How do you cover a protein surface where greasy and polar groups sit side by side? The site in question, on a response regulator transcription factor from Shewanella, mixes leucines, phenylalanines and prolines with serines, a cysteine and an aspartate, spread over helices and the loops leading into them. The candidate partner is a 63-residue minibinder. Every structure and outcome here is a computed prediction, with no experimental check.

Target sequence: MQKILVISNSVSCSPLLIDFLRLNGFQVSEVDDRQPIMDLISRESPRLVLFDLPLDKTSGFAQCQAIRVSSNIPIILISLSASQKERHQGFHCGADDFVCKPFSLSELLLRIKSVLKRSANRD

Starting binder: MSEKAYRKIKEILLKAGISESIIAELKGANEPIVKEAADFLLKRGKITRETLRKVLDAFREHN

A model of the two together, with the target as the first chain:
């Protein structure tokens, strides 16, 4: 069973998404974006990180980049909205995909599977 | 979706016992996204088929 780490703040929680992912065969750990995320990644060894970005995306982009410095773990960024410039910044910081709310649950699942498949082929 | 549609759908889902945090995930959604989420809630036993019908009717009536 593949593990997904969901990073969010208290106002961005996605309980419908988490329930959906669990029913589709994933272990899901949800953590607050104030937690020591690199320690959690090291301990839990997730196969993918979903980062539900706060409204001020700057800290989230910095955390994404920090994860990428020491890890090739797939990262999908989730946001309420994003300009094309913000999308480019997310990919520049090392994200593998960028998804805006509201999103289709089944479409996000396909994106997760696609990113996981690409990651496995690179191993 | 319009604000009017969202307010009506929120009323319907709150009455069915669905949390505000789940309902907020639907804000701004188009009909396919709303239908997918409602179908999932039905599959989970969280709403009835009647509630699903009311949600879709409210979306269509106010958009």
């Amino acid at each position: 069973m593949q593990k997904i780490l969901v990073i969010s703040n208290s106002v961005s929680c996605s309980p419908l998404l988490i329930d959906f992912l669990r029913l589709n065969g994933f272990q899901v750990s949800e953590v607050d974006d104030r937690q020591p995320i690199m320690d959690l990644i090291s301990r839990e060894s997730p196969r993918l990180v979903l980062f539900d970005l706060p409204l001020d995306k700057t800290s989230g982009f910095a955390q994404c980049q920090a994860i990428r410095v020491s890890s090739n773990i797939p990262i999908i960024l989730i946001s309420l909205s994003a300009s094309q410039k913000e999308r480019h910044q997310g990919f520049h910081c090392g994200a593998d995909d960028f998804v805006c709310k509201p999103f289709s649950l089944s479409e996000l699942l396909l994106r997760i599977k696609s990113v996981l498949k690409r990651s496995a082929n690179r191993d | 979706m319009s604000e009017k549609a969202y307010r009506k759908i929120k009323e319907i889902l709150l009455k069915a016992g669905i949390s505000e945090s789940i309902i907020a995930e639907l804000k701004g959604a188009n009909e396919p996204i709303v239908k997918e989420a409602a179908d999932f809630l039905l599959k989970r036993g969280k709403i009835t088929r009647e509630t699903l019908r009311k949600v879709l009717d409210a979306f269509r009536e106010h958009n």

In the starting model, the binder's second helix sets Ile22 against target Pro15 and Glu25 against target Ser14 and Leu16. Ala29, in the binder loop that follows, meets target Pro102. Along the binder's third helix, Ile33 and Glu36 cover the target stretch from Phe103 to Ser106, while Phe40, Leu41 and Arg44 face the target helix carrying Leu16, Asp19, Phe20 and Leu23.

In each round, a script mutates the parent sequence, meaning the best binder so far. Mutations are carried forward only when the variant beats that parent.

In round 1, the binder bearing S21A is predicted to outperform the parent sequence by a wide margin. Ser21, in the binder's second helix, only grazes target Pro15, whereas alanine rests against it. The likely reason is that a methyl group suits the nonpolar proline ring better than a hydroxyl does, and alanine also favors helix formation. S21A is carried forward.

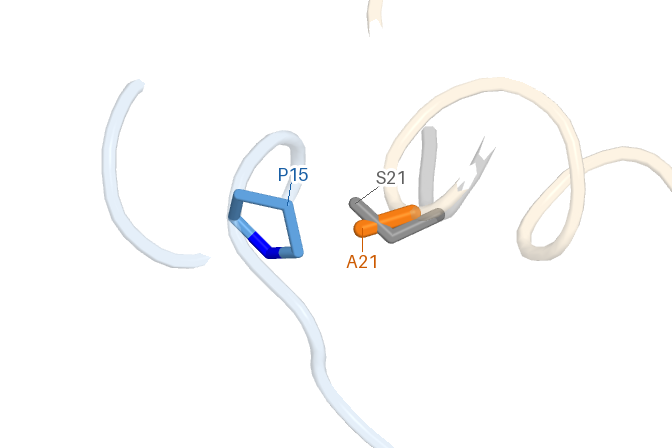
S21A beside target Pro15, with the old side chain in gray, the new one in orange and the target in blue. In every panel, a dashed line is a polar contact in that particular model; the description keeps to bonds found in a majority of the models.

With I33W and A37V in round 2, the modelled binder appears to bind much less tightly. In the parent's third helix, Ile33 lies against target Phe103 and Ser104, and Ala37 just brushes target Leu16. The variant cannot be placed reliably on the target. The bulky indole may not fit, or the branched valine may sit poorly in the helix, but their effects cannot be separated. Both are dropped.

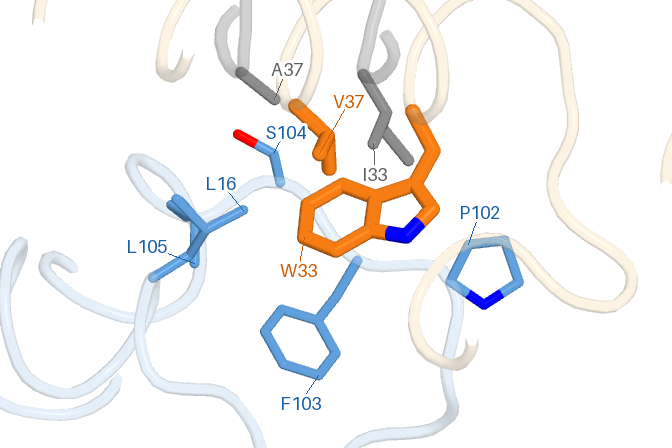
I33W and A37V with target Leu16 and Pro102 through Leu105.

In round 3, R44K sharply reduces predicted binding. Binder Arg44 forms a salt bridge with target Asp19 and leans on target Leu23. Lysine keeps the salt bridge but loses the leucine, and elsewhere binder Ala21 comes away from target Pro15. Positive charge alone therefore seems insufficient, and arginine's longer reach and broad, flat end may be what lets it serve both neighbors.

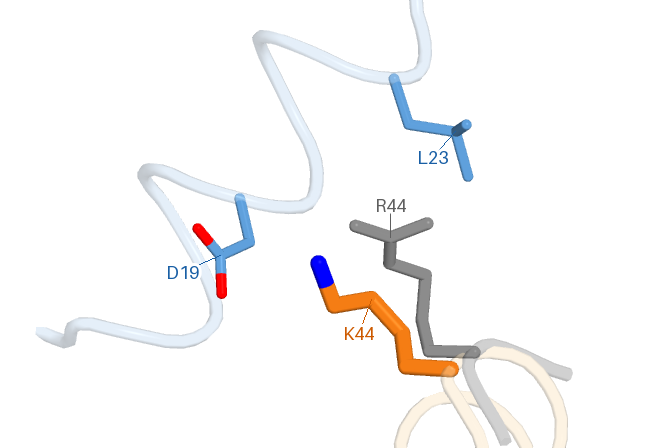
R44K next to target Asp19 and Leu23.

In round 4, the E36I variant's computed grip on the target is far looser than before. Binder Glu36 hydrogen bonds to target Ser104 and Ser106 and to the backbone of Leu105 and Ser106, where a target helix begins. Backbone NH groups in a helix's first turn lack partners within that helix, so a carboxylate is a natural cap for them. Isoleucine's side chain cannot hydrogen bond, which probably explains why no dependable complex emerges.

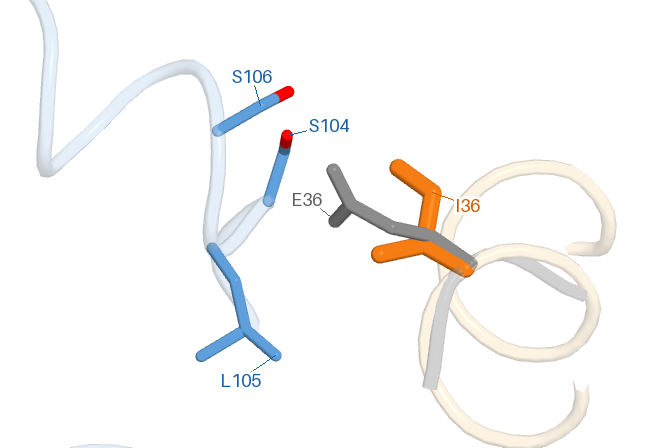
E36I superimposed on the parent's pose, with target Ser104, Leu105 and Ser106.

With E25R in round 5, predicted binding weakens greatly. In the parent sequence, Glu25 lies against target Ser14 and Leu16 and hydrogen bonds to the backbone of Leu16 and Leu17. This looks like another cap on the start of a target helix. Arginine reverses the charge and offers donors where the backbone presumably needs an acceptor, and the variant's position on the target becomes uncertain.

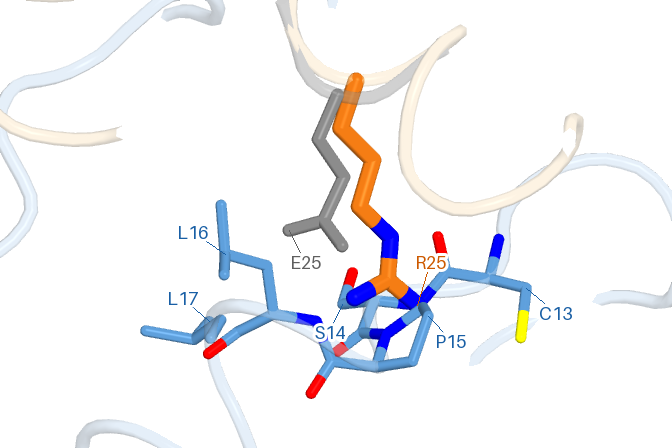
E25R laid over the parent's pose, alongside target Cys13 through Leu17.

Following F40W in round 6, the binder is expected to bind much less tightly. Phe40, in the binder's third helix, nestles among target Leu16, Asp19, Phe20 and Leu23. Tryptophan is also aromatic, but it is larger and carries a polar NH, so it may not fit the same space. That remains a guess, since the model gives no trustworthy arrangement to inspect.

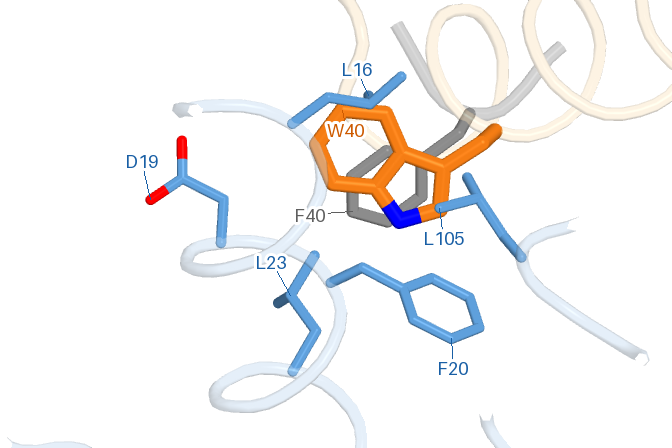
F40W among target Leu16, Asp19, Phe20, Leu23 and Leu105.

In round 7, the binder bearing A21S and A37N is predicted to underperform the parent sequence. Restoring binder Ser21 loosens the contact with target Pro15. Binder Asn37 gains contact with target Leu16, but binder Glu25 loses both its packing against that leucine and its hydrogen bond to the leucine's backbone. Given round 1, the reversion probably contributes, which leaves the effect of asparagine itself unclear. The parent keeps both alanines.

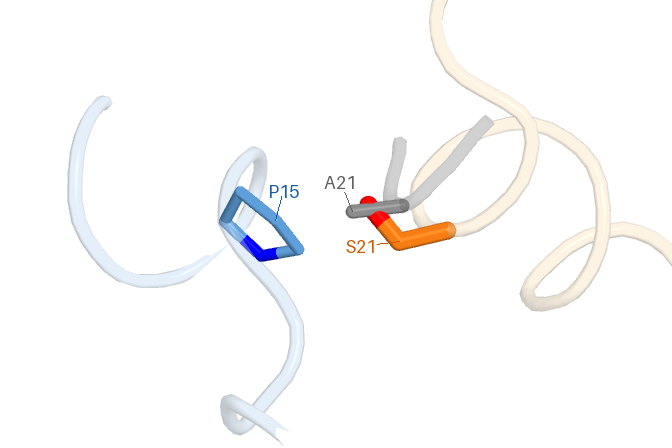
A21S shown against target Pro15.

With E25V in round 8, the binder appears in the model to hold the target far less tightly. Valine is short and nonpolar, with nothing to replace the glutamate's hydrogen bonds to the backbone of target Leu16 and Leu17, and no convincing binding mode is found. Because valine is neutral, this suggests that losing the carboxylate is costly even without a charge reversal.

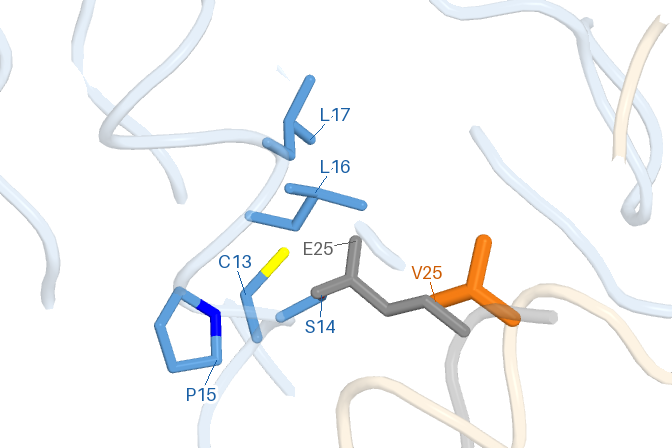
E25V near the target stretch from Cys13 to Leu17.

In round 9, E36G strongly reduces computed binding. Glycine removes the side chain that engages target Ser104, Leu105 and Ser106, and the complex is no longer well defined. Glycine also tends to destabilize helices, so the binder's third helix may suffer along with the hydrogen bonds.

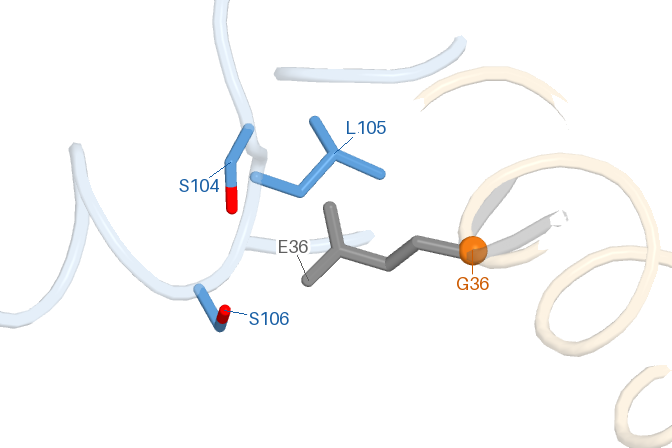
E36G placed on the parent's pose, facing target Ser104 through Ser106.

In round 10, the L41M variant's predicted grip is much looser than the parent's. Leu41, in the binder's third helix, touches target Leu16, and so does methionine, so the contacts do not explain the result. Perhaps the flexible, unbranched chain fills the space less well. Either way, a swap that looks conservative can be costly in the model.

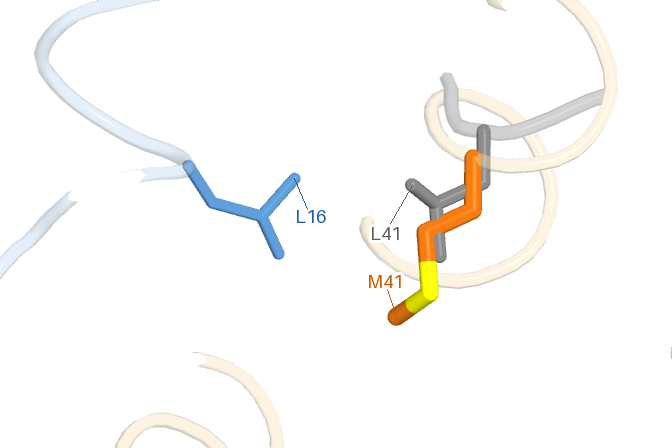
L41M beside target Leu16.

With E25F and A29G in round 11, modelled binding weakens greatly. Binder Phe25 finds hydrophobic company in target Leu16, Phe103 and Leu105, but gives up the glutamate's backbone hydrogen bonds. In the binder loop, Gly29 only skims target Pro102, where alanine sits snugly. Binder Ile33 picks up that proline, while binder Glu36 loses its packing with target Ser104. The new greasy contacts apparently do not repay these losses, though either mutation could be responsible.

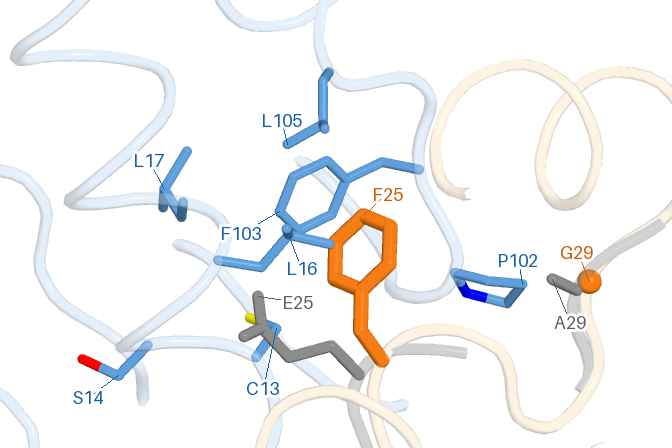
E25F and A29G with target residues including Leu16, Pro102, Phe103 and Leu105.

Following E25F and A37M in round 12, the binder is expected to hold the target far less tightly. Binder Phe25 reaches target Cys13, Leu16, Phe103 and Leu105, again without the backbone hydrogen bonds, and binder Met37 settles against Leu16. Meanwhile binder Ala21 loses target Pro15 and binder Leu41 loses target Leu16. The larger side chains may be gaining contacts at their neighbors' expense. Neither is kept.

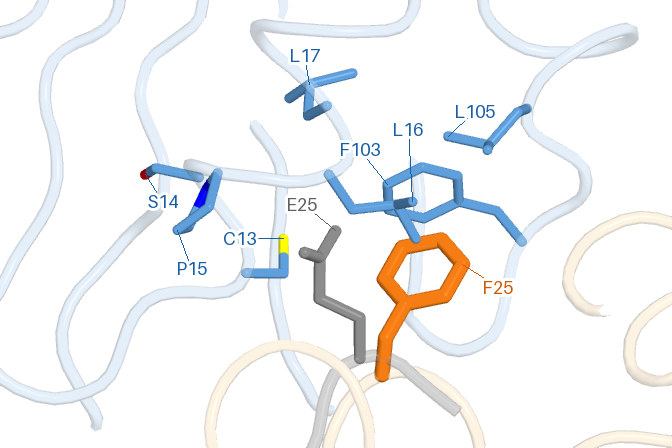
E25F with target Cys13 through Leu17, Phe103 and Leu105.

In round 13, the binder bearing E25K and G28A falls far short of the parent sequence in the prediction. Lysine puts a positive charge where binder Glu25 accepts hydrogen bonds from the target backbone. Gly28, in the binder loop, hardly reaches target Pro102, and alanine there could restrict the loop's shape. The variant has no reliable placement, and although earlier rounds cast suspicion on position 25, G28A cannot be judged separately.

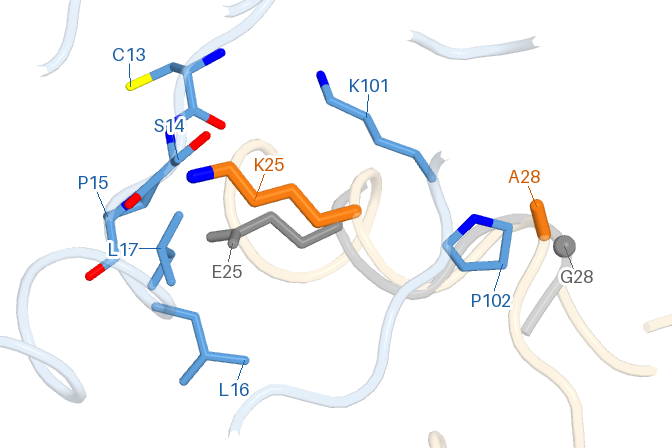
E25K and G28A overlaid on the parent's pose, with target Cys13 through Leu17, Lys101 and Pro102.

With E36A in round 14, the modelled binder appears to bind much less tightly. Alanine cannot supply the glutamate's hydrogen bonds to target Ser104, Leu105 and Ser106, and the bound arrangement is again uncertain. This is a useful comparison with glycine because alanine is good for helices. Isoleucine, glycine and alanine all fare badly here, so the missing carboxylate is the simplest shared explanation.

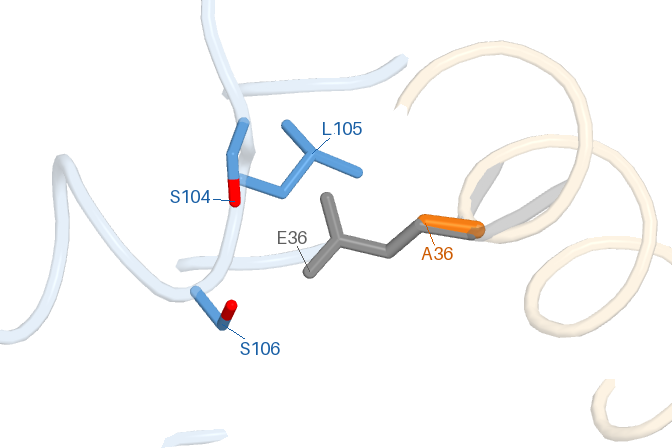
E36A set onto the parent's pose, next to target Ser104, Leu105 and Ser106.

In round 15, E25Q and R44M together cut predicted binding sharply. Binder Gln25 still touches target Ser14 but loses the backbone hydrogen bonds to Leu16 and Leu17, despite having nearly the shape of glutamate. Binder Met44 lies against target Asp19 without a salt bridge and no longer meets Leu23. Similar size seems a poor substitute for the charged groups, although the loss cannot be divided between the mutations.

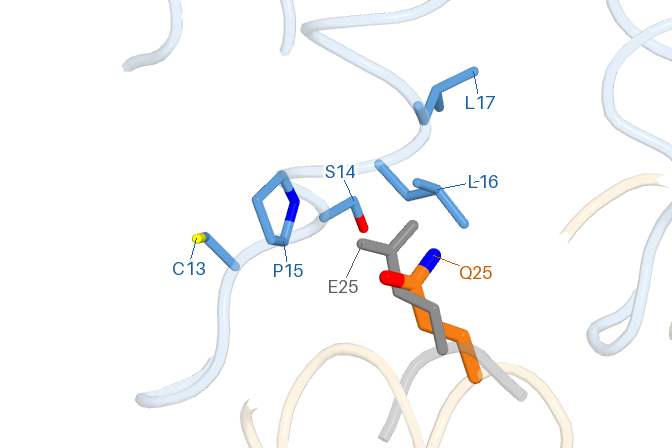
E25Q alongside target Cys13 through Leu17.

In round 16, the variant with E25T and R44Y has a far looser computed grip than before. Threonine can hydrogen bond, but it is neutral and probably too short to reach the target backbone as binder Glu25 does. Tyrosine cannot reproduce the salt bridge from binder Arg44 to target Asp19. With no credible complex to examine, either or both may be to blame, and the parent sequence still carries only S21A.

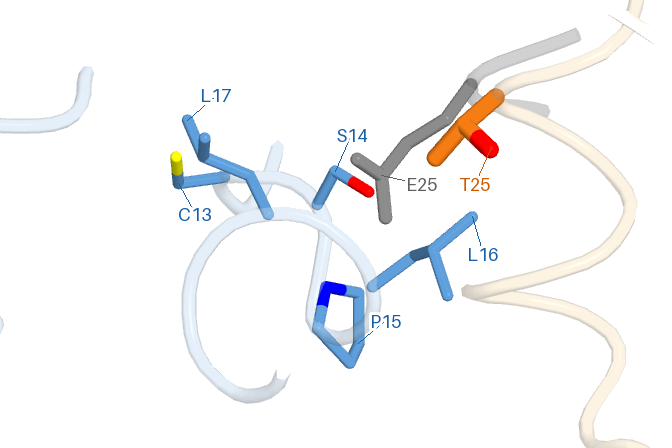
E25T in view of target Cys13 through Leu17.

With I22A and A37K in round 17, predicted binding improves. Binder Ile22 contacts target Pro15 and Leu16, and the smaller alanine keeps only the leucine. Where binder Ala37 scarcely reaches target Leu16, lysine lies against Leu16 and Leu105 and hydrogen bonds to the backbone of target Phe103. Binder Phe40 also trades target Leu16 for Leu105.

Lysine plausibly suits this mixed surface because its hydrocarbon stem can cover leucines while its amino group reaches a backbone carbonyl. The valine, asparagine and methionine tried at binder position 37 lack that combination of length and a donor tip, though each also comes with a second mutation. Trimming Ile22 may help by making room, so neither change gets sole credit. Both enter the parent sequence.

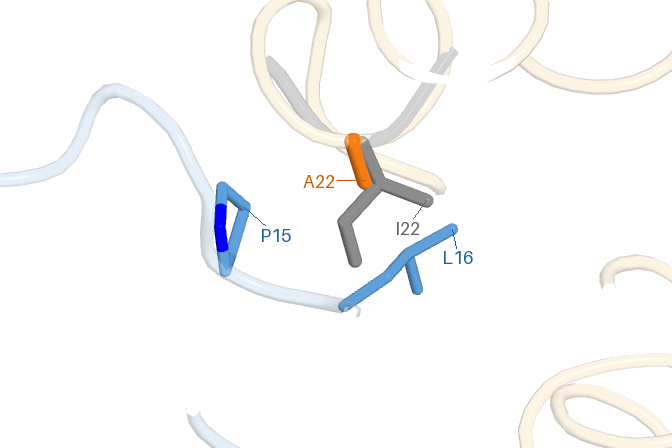
I22A beside target Pro15 and Leu16.

Following E25K in round 18, this binder is expected to bind far less tightly than the updated parent. Binder Glu25 still hydrogen bonds to the backbone of target Leu16 and Leu17 in that parent, and with lysine the model cannot settle on a bound position. This time the mutation stands alone, which supports the view that this spot needs a negatively charged acceptor.

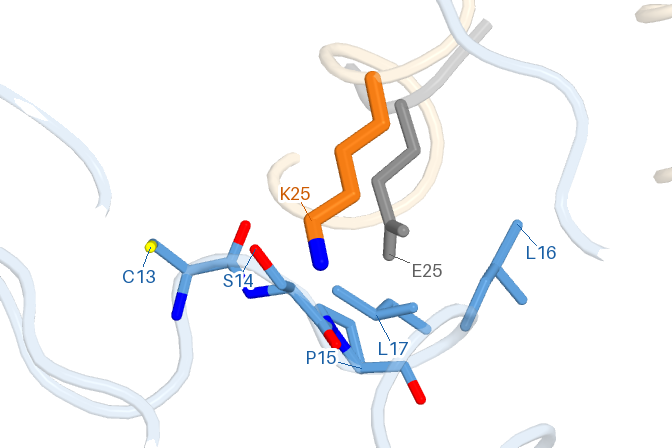
E25K mapped onto the parent's pose, with target Cys13 through Leu17.

In round 19, the binder bearing R44N is predicted to underperform the parent sequence by a wide margin. Asparagine is short and neutral, so it cannot form the salt bridge with target Asp19 and is unlikely to reach target Leu23. The variant's placement is unreliable, but the result agrees with the inference from R44K that charge and reach both matter.

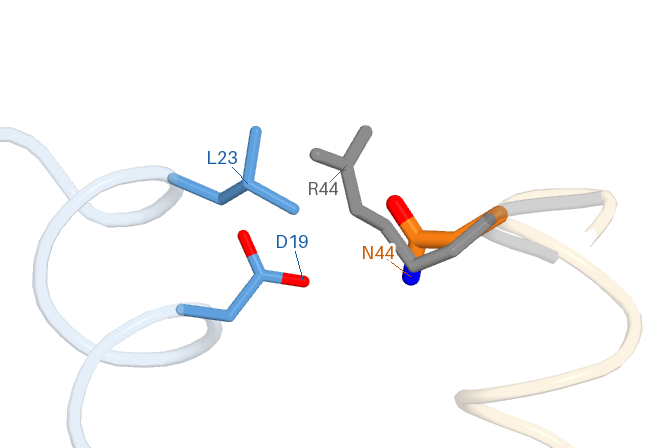
R44N superimposed on the parent's pose, near target Asp19 and Leu23.

The best design overall is the one from round 17, carrying S21A, I22A and A37K. It is predicted to be far better than the starting binder, and its interface is modelled with confidence.

Final binder: MSEKAYRKIKEILLKAGISEAAIAELKGANEPIVKEKADFLLKRGKITRETLRKVLDAFREHN

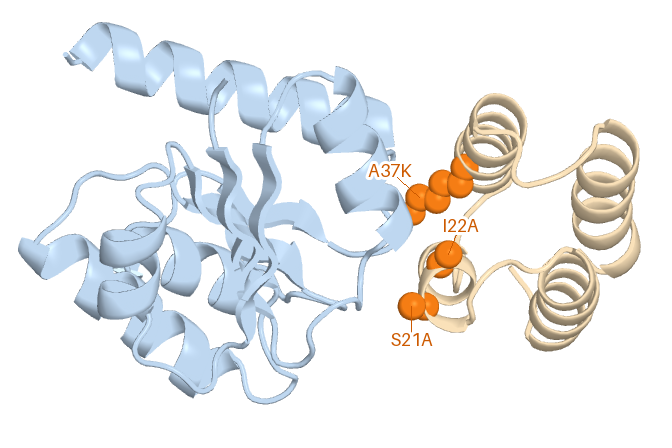
The whole final complex, with the target in pale blue, the binder in pale orange and the side chains changed by S21A, I22A and A37K as orange spheres.

So what does this target want? The predictions most consistently favor glutamates at binder positions 25 and 36, each hydrogen bonding to the backbone at the start of a target helix. They also favor arginine at binder position 44, where it pairs with target Asp19 while covering Leu23. For nonpolar packing, they prefer binder Phe40 against target Phe20, Leu23 and Leu105, binder Leu41 against target Leu16, and a small alanine at binder position 21 against target Pro15. Binder Ala22 and Lys37 are favored as a pair, with the lysine spanning target leucines to reach the Phe103 backbone. Binder Ala29 and Ile33 cover the target loop from Pro102 to Ser104, although neither is tested alone.

The predictions argue against trading either glutamate for a nonpolar side chain, putting a positive charge at binder position 25, shortening Arg44, enlarging Phe40 to tryptophan or swapping Leu41 for methionine. Extra hydrophobic contact appears worth having only when the hydrogen bonds to the target backbone stay in place.